User: The target is a thioesterase domain-containing protein from Mesangiospermae, possibly just one domain of it.

Target sequence: MGISADAIARNGEALALSEMSLKFLGPLRSGDRFVVKVRISGSSAARIFFEHAVFKLPNQEPILEAKAIAICLDKNYRPVRIPPELRSKVVQYLRNEGLM

Starting binder: MELTKIATFEYPDDEDGRVVFEVWLDEDDNSLYLVIYADEDAPNVFAIEMAGVPATVEVEREDNSVTIRFKYN

The two are predicted to dock like this:
């Protein structure tokens, strides 16, 4: 299976998808080889930004681009700030990737 | 499971015909499915699993893109 269900919306019990944007950049055909790259690209006090990309092999032609915004919800399904523990993990990830 | 097709994109291909991209929404849990049809009818399906939290879903389409927004309380 190519890209599976764990790419965007499920990062634990509190996360929800706020926005998903897909751009279609080129064709994929039966038998093509491709790679999927996924990363957290940024964060604010209340949002986590994800980027996904699909590239055809061997020349890495871009096929699809996806951007997502995740938020945290409280028990009443209202947006809240990212909990401190999750925020710390996201910030550490971004520093390790050189994005902060 | 209640699937609704929310976007279709067609990419002409001179060699093997057309490539069709479809985006489907599962109305029960708000999961998204990206389906890619090659000219040989051998679809690839990519699923983006959602939390299943109730939301109002808004869809915006442009020439070669689609944006899906989920609005909560």
């Amino acid at each position: 299976m190519g890209i599976s269900a764990d790419a965007i919306a499920r990062n634990g019990e509190a996360l929800a998808l706020s926005e998903m944007s897909l751009k279609f950049l080129g064709p994929l055909r039966s038998g093509d080889r491709f790679v999927v790259k996924v990363r957290i690209s940024g964060s604010s006090a209340a949002r986590i930004f994800f980027e996904h990309a699909v590239f055809k092999l061997p020349n890495q032609e871009p096929i699809l681009e996806a951007k997502a915004i995740a938020i945290c919800l409280d028990k009443n399904y209202r947006p809240v700030r990212i909990p401190p523990e999750l925020r710390s993990k996201v910030v550490q990830y971004l520093r390790n990737e050189g994005l902060m | 499971m209640e699937l609704t097709k929310i976007a279709t994109f067609e990419y002409p291909d001179d060699e093997d015909g057309r490539v069709v991209f479809e985006v489907w929404l599962d109305e029960d849990d708000n999961s998204l499915y990206l389906v890619i049809y090659a000219d040989e009818d051998a679809p690839n399906v990519f699923a983006i699993e959602m939390a299943g939290v109730p939301a109002t879903v808004e869809v915006e389409r442009e020439d070669n893109s689609v944006t899906i927004r989920f609005k909560y309380n």

The structures and binding outcomes here are computed, with no laboratory measurement behind them. What does R18K+F70V do to the binder?

Reply: Predicted affinity falls, and no reliable bound arrangement emerges. Binder Arg18 has no lasting target contact, while Phe70 rests on target Leu17 and Ser18 and pairs backbones with Ser18. Valine may cover that patch less well, though neither change is isolated. The start remains the running best.

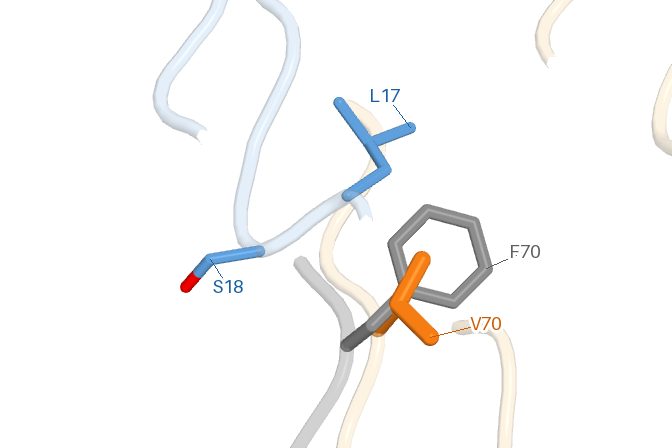
F70V near target Leu17 and Ser18, with the old side chain gray, the new one orange and target residues blue. Only one of the repeated predictions is pictured each time, with dashes for its possible hydrogen bonds; the description keeps to bonds found in a majority of the models.

User: What about D13T+V23L?

Reply: It comes out behind in the prediction, with its placement uncertain. The binder's loop residue Asp13 forms a salt bridge with target Arg29, which neutral threonine cannot keep. Val23 only grazes target Leu22 and Phe24. Either the lost charge or the added bulk could matter.

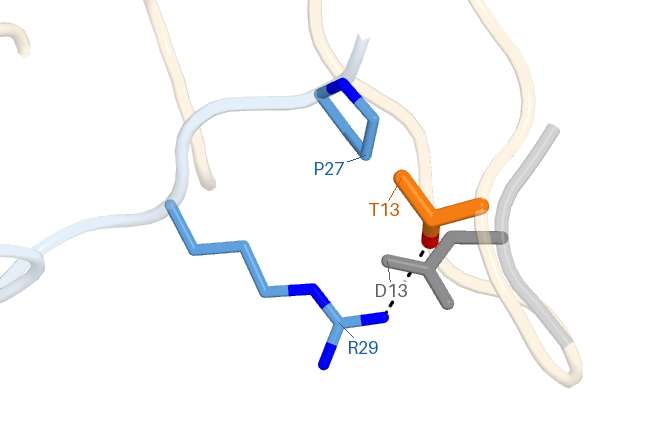
D13T beside target Pro27 and Arg29.

User: And T67Q+N73L?

Reply: Predicted affinity falls sharply, leaving no dependable model of the complex. Binder Thr67 hydrogen-bonds to target Ser21, and the terminal Asn73 to the backbones of target Asn76 and Tyr77. Glutamine may be too long for the first job, and leucine's side chain cannot hydrogen-bond.

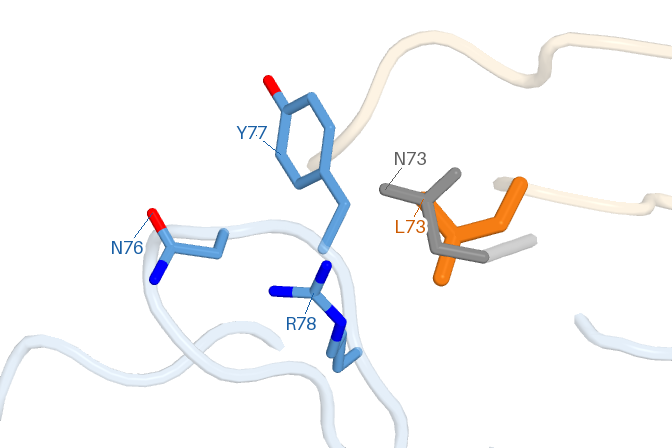
N73L with target Asn76, Tyr77 and Arg78.

User: How does E15M+L32A+S65D fare?

Reply: It is predicted to be harmful, and the binder finds no convincing position. Its Glu15 has no regular target partner, but Leu32 touches target Met20 and Ser65 touches target Lys23. Aspartate might be expected to suit that lysine, so shrinking Leu32 is a plausible, unproven cause.

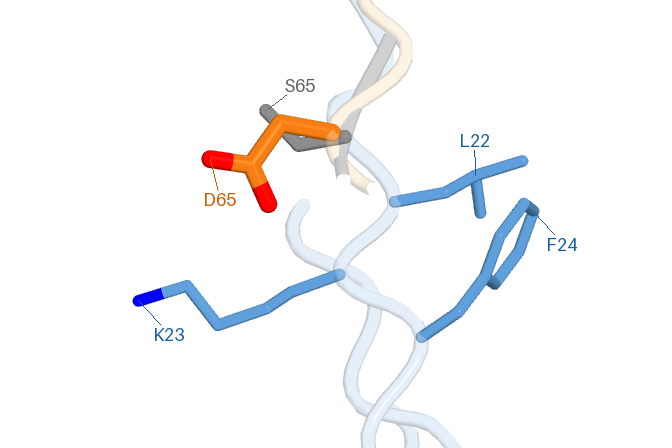
S65D against target Leu22, Lys23 and Phe24.

User: What happens with F9K+A38P?

Reply: Predicted affinity rises, making this the running best. Binder Lys9 keeps phenylalanine's contact with target Phe24, and Pro38 keeps alanine's with target Arg29 and Ser30. Binder Tyr11 gains a hydrogen bond to target Gly26's backbone, while the Asp13 salt bridge disappears. Proline may stiffen its loop, but the credit belongs to the pair.

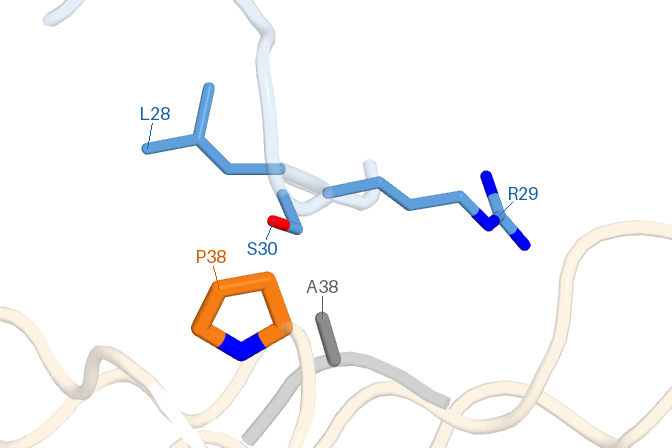
A38P next to target Leu28, Arg29 and Ser30.

User: From there, M50E+F70P?

Reply: That comes out behind in the prediction. Binder Met50 lies against target Ala16 and Leu17, a nonpolar patch that glutamate leaves. Pro70 still touches Leu17 but loses the backbone bond with target Ser18, as fits a residue with no amide hydrogen to donate.

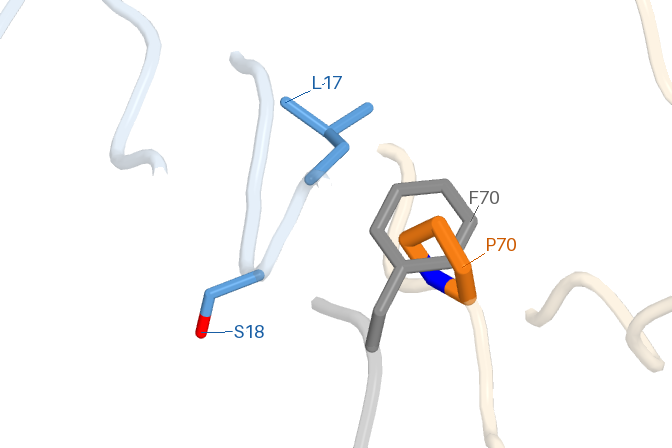
F70P facing target Leu17 and Ser18.

User: What does F21L+F46T give?

Reply: Predicted affinity drops. Binder Phe21 reaches target Phe24 and Gly26, whereas leucine reaches only Phe24. At binder position 46, threonine gives up a faint contact with target Phe34. Trimming both rings probably leaves less nonpolar surface buried.

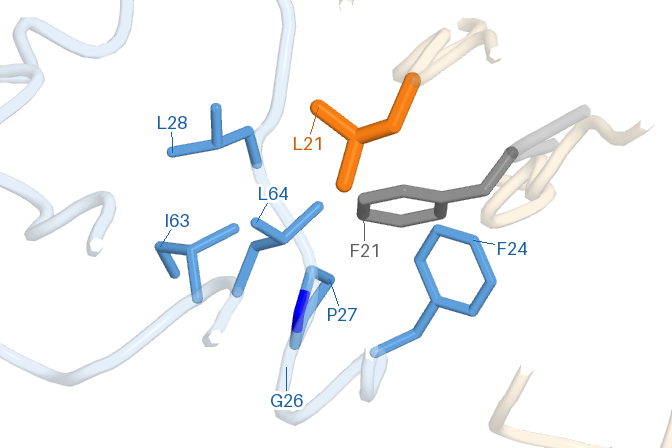
F21L among target Phe24, Gly26, Pro27, Leu28, Ile63 and Leu64.

User: And I68R+N73F?

Reply: This lands far behind in the prediction, with no trustworthy binding geometry. Binder Ile68 sits against target Met20 and pairs backbones with it, so arginine would bring charge into a greasy spot. Phe73, like leucine earlier, removes a polar side chain near target Asn76. Both could contribute.

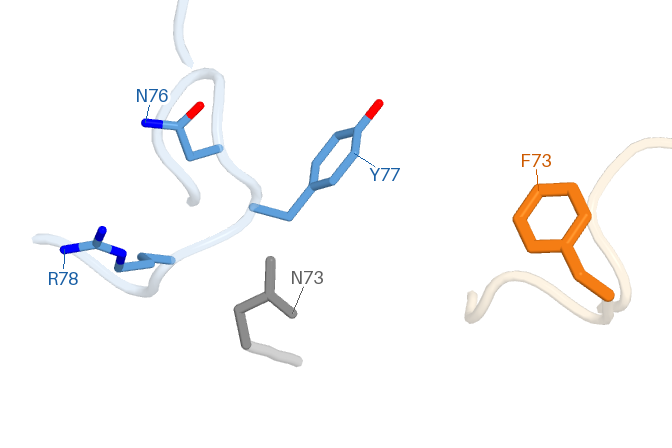
N73F, overlaid on the earlier design's pose, near target Asn76, Tyr77 and Arg78.

User: How about V19S+N44I?

Reply: The pair is predicted to be helpful and becomes the running best. Binder Ser19 keeps valine's contacts with target Pro27 and Arg29 and adds a hydrogen bond to target Leu28's backbone. Nonpolar Ile44 settles against target Phe34, which asparagine only brushes. Binder Pro12 and Pro38 also gain backbone bonds to target Arg29 and Ser30, respectively.

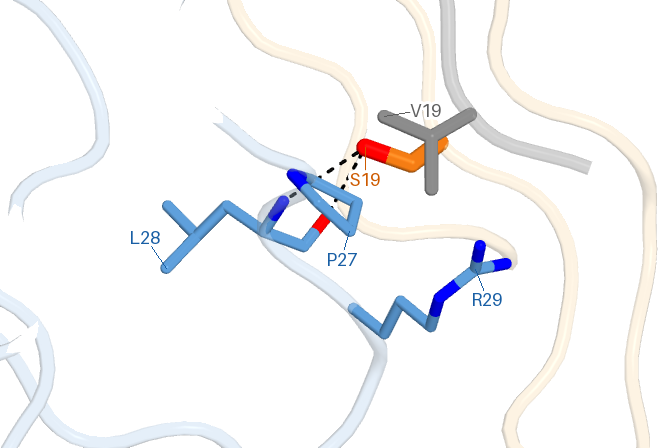
V19S alongside target Pro27, Leu28 and Arg29.

User: What follows from S19A+N73Q?

Reply: It is predicted to be harmless but no better, so the running best stands. Binder Ala19 still touches target Pro27 and Arg29 without the Leu28 bond, suggesting that small size matters more than the hydroxyl. Gln73 loses asparagine's bonds and only skims the target's loop from Asn76 to Pro79, so those bonds look dispensable too.

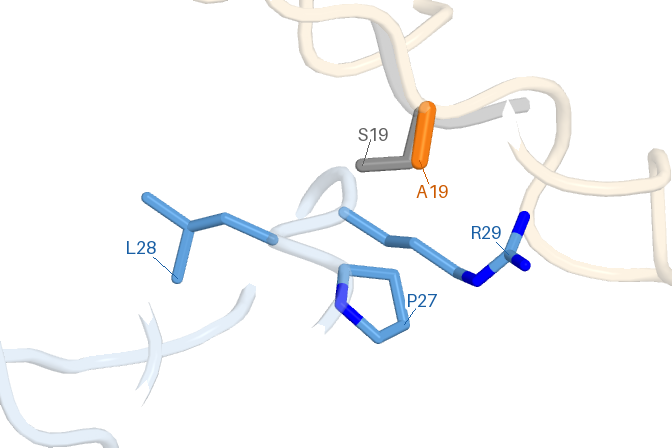
S19A by target Pro27, Leu28 and Arg29.

User: What about P12E+I68Q?

Reply: Predicted affinity falls. Binder Glu12 loses proline's backbone bond to target Arg29, and Asp14 loses its salt bridge to that arginine. Gln68 preserves the backbone pairing with target Met20 but not isoleucine's packing. Together with the arginine variant, this suggests position 68 prefers a nonpolar residue.

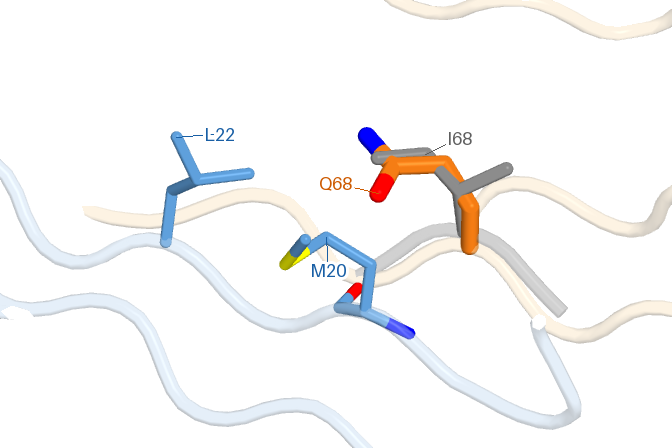
I68Q opposite target Met20 and Leu22.

User: And I48L+A51L+V53P?

Reply: It comes out ahead in the prediction and takes over as the running best. At binder position 48, contact shifts from target Leu17 to Met20 and Leu22. Pro53 adds target Ala16 and Leu73 to valine's Tyr77 contact, while position 51 stays off the target. Binder Glu49 now bonds to Leu17's backbone as Met50 withdraws. Better nonpolar fit is a likely explanation, though no single change is isolated.

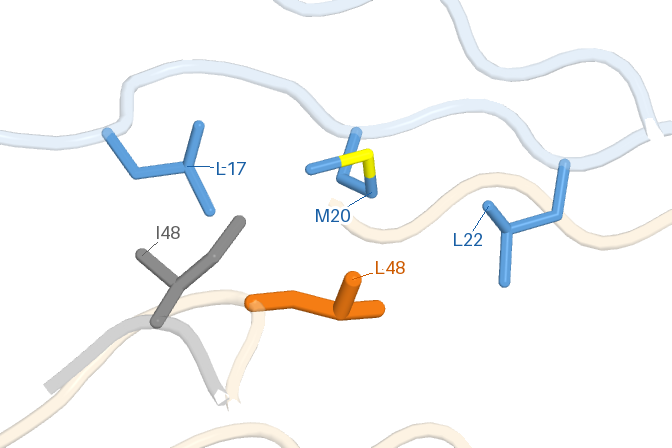
I48L with target Leu17, Met20 and Leu22.

User: What does D13E+E49A+F70V do?

Reply: The trio is predicted to be harmful. Binder position 13 hardly reaches target Arg29 with either acid. Ala49 still touches target Leu17 but loses glutamate's bond to its backbone. Val70 retains phenylalanine's contacts, though a smaller side chain presumably buries less surface.

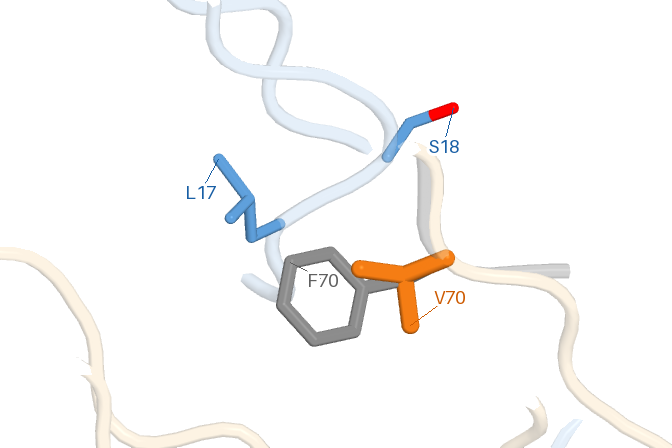
F70V adjacent to target Leu17 and Ser18.

User: How does F21D+F70P turn out?

Reply: Predicted affinity declines. Binder Phe21 now lies among target Phe24, Ile63 and Leu64, a poor setting for a charge, and aspartate keeps only Phe24. Pro70 again forfeits the backbone bond with target Ser18. Either loss could explain the result.

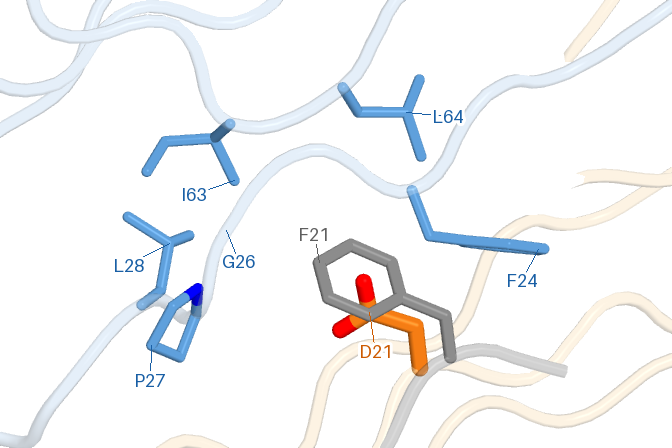
F21D amid target Phe24, Gly26, Pro27, Leu28, Ile63 and Leu64.

User: And V45I+F46I?

Reply: Predicted affinity is essentially unchanged, and the pair is not carried forward. Binder position 45 stays clear of the target, and Ile46 loses phenylalanine's contact with target Val36. That ring seems optional, which points tentatively to F21L in the earlier F21L+F46T round.

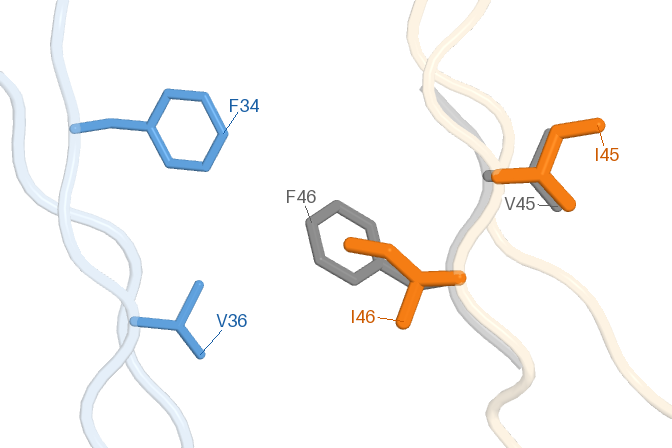
F46I and V45I near target Phe34 and Val36.

User: What about E49A+F70V?

Reply: It comes out behind in the prediction, so the earlier trio's decline does not require D13E. Binder Ala49 again lacks the bond to target Leu17, Val70 keeps its partners, and Pro53 slips off target Ala16 and Leu73. The two changes' shares remain unresolved.

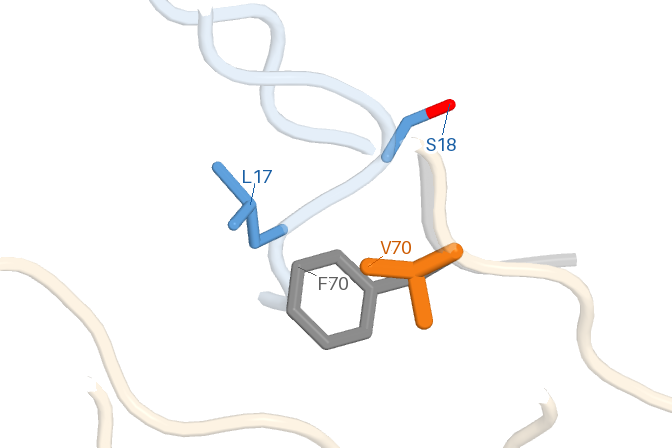
F70V beside target Leu17 and Ser18.

User: And I44Y+S65F?

Reply: Predicted affinity falls despite new contacts. Binder Tyr44 adds target Leu28 to isoleucine's Phe34 contact, and Phe65 leans on target Lys23, which serine only grazes. However, binder Glu49 leaves target Leu17 and Pro53 leaves target Ala16. The larger rings may nudge the binder out of position.

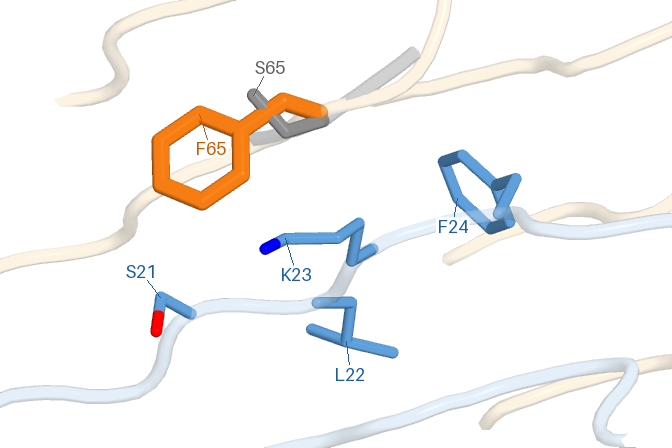
S65F along target Ser21, Leu22, Lys23 and Phe24.

User: Which design is best overall, and what does this target want?

Reply: The best carries F9K+A38P, V19S+N44I and I48L+A51L+V53P. It is far ahead of the start in the prediction, with a confidently modelled interface.

Final binder: MELTKIATKEYPDDEDGRSVFEVWLDEDDNSLYLVIYPDEDAPIVFALEMLGPPATVEVEREDNSVTIRFKYN

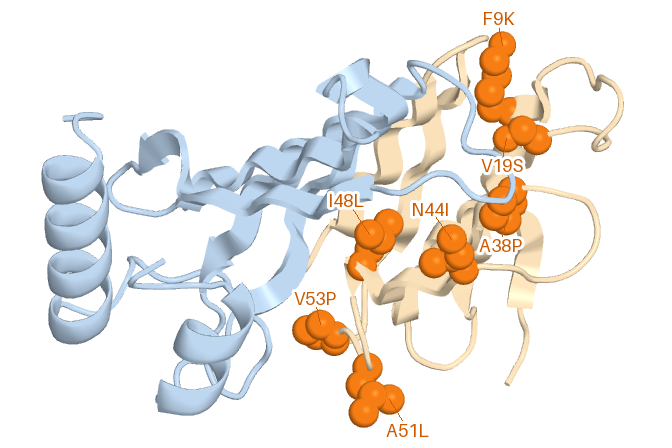
The final complex, with the target pale blue, the binder pale orange and side chains that differ from the start as orange spheres.

Because changes come in groups, individual preferences are inferences. The predictions favor a binder whose residues 64 to 70 pair backbones with the target strand from Ser18 to Phe24. Along it, binder Thr67 hydrogen-bonds to target Ser21, and Arg69 forms a salt bridge with target Glu19.

They favor nonpolar side chains around that pairing: binder Leu48 and Ile68 on target Met20, Phe70 on Leu17, Phe21 among Phe24, Ile63 and Leu64, Ile44 on Phe34, and Pro53 on Ala16, Leu73 and Tyr77. Binder Glu49 and Tyr72 add hydrogen bonds to target Leu17's backbone. The target's loop from Pro27 to Ser30 appears to suit a small residue at binder position 19 and prolines at 12 and 38.

The combinations that fare worse argue against proline or valine at binder position 70, polar or charged residues at 68, smaller ones at 21, alanine at 49, large hydrophobic ones at 73, and aromatic rings added at 44 and 65 together.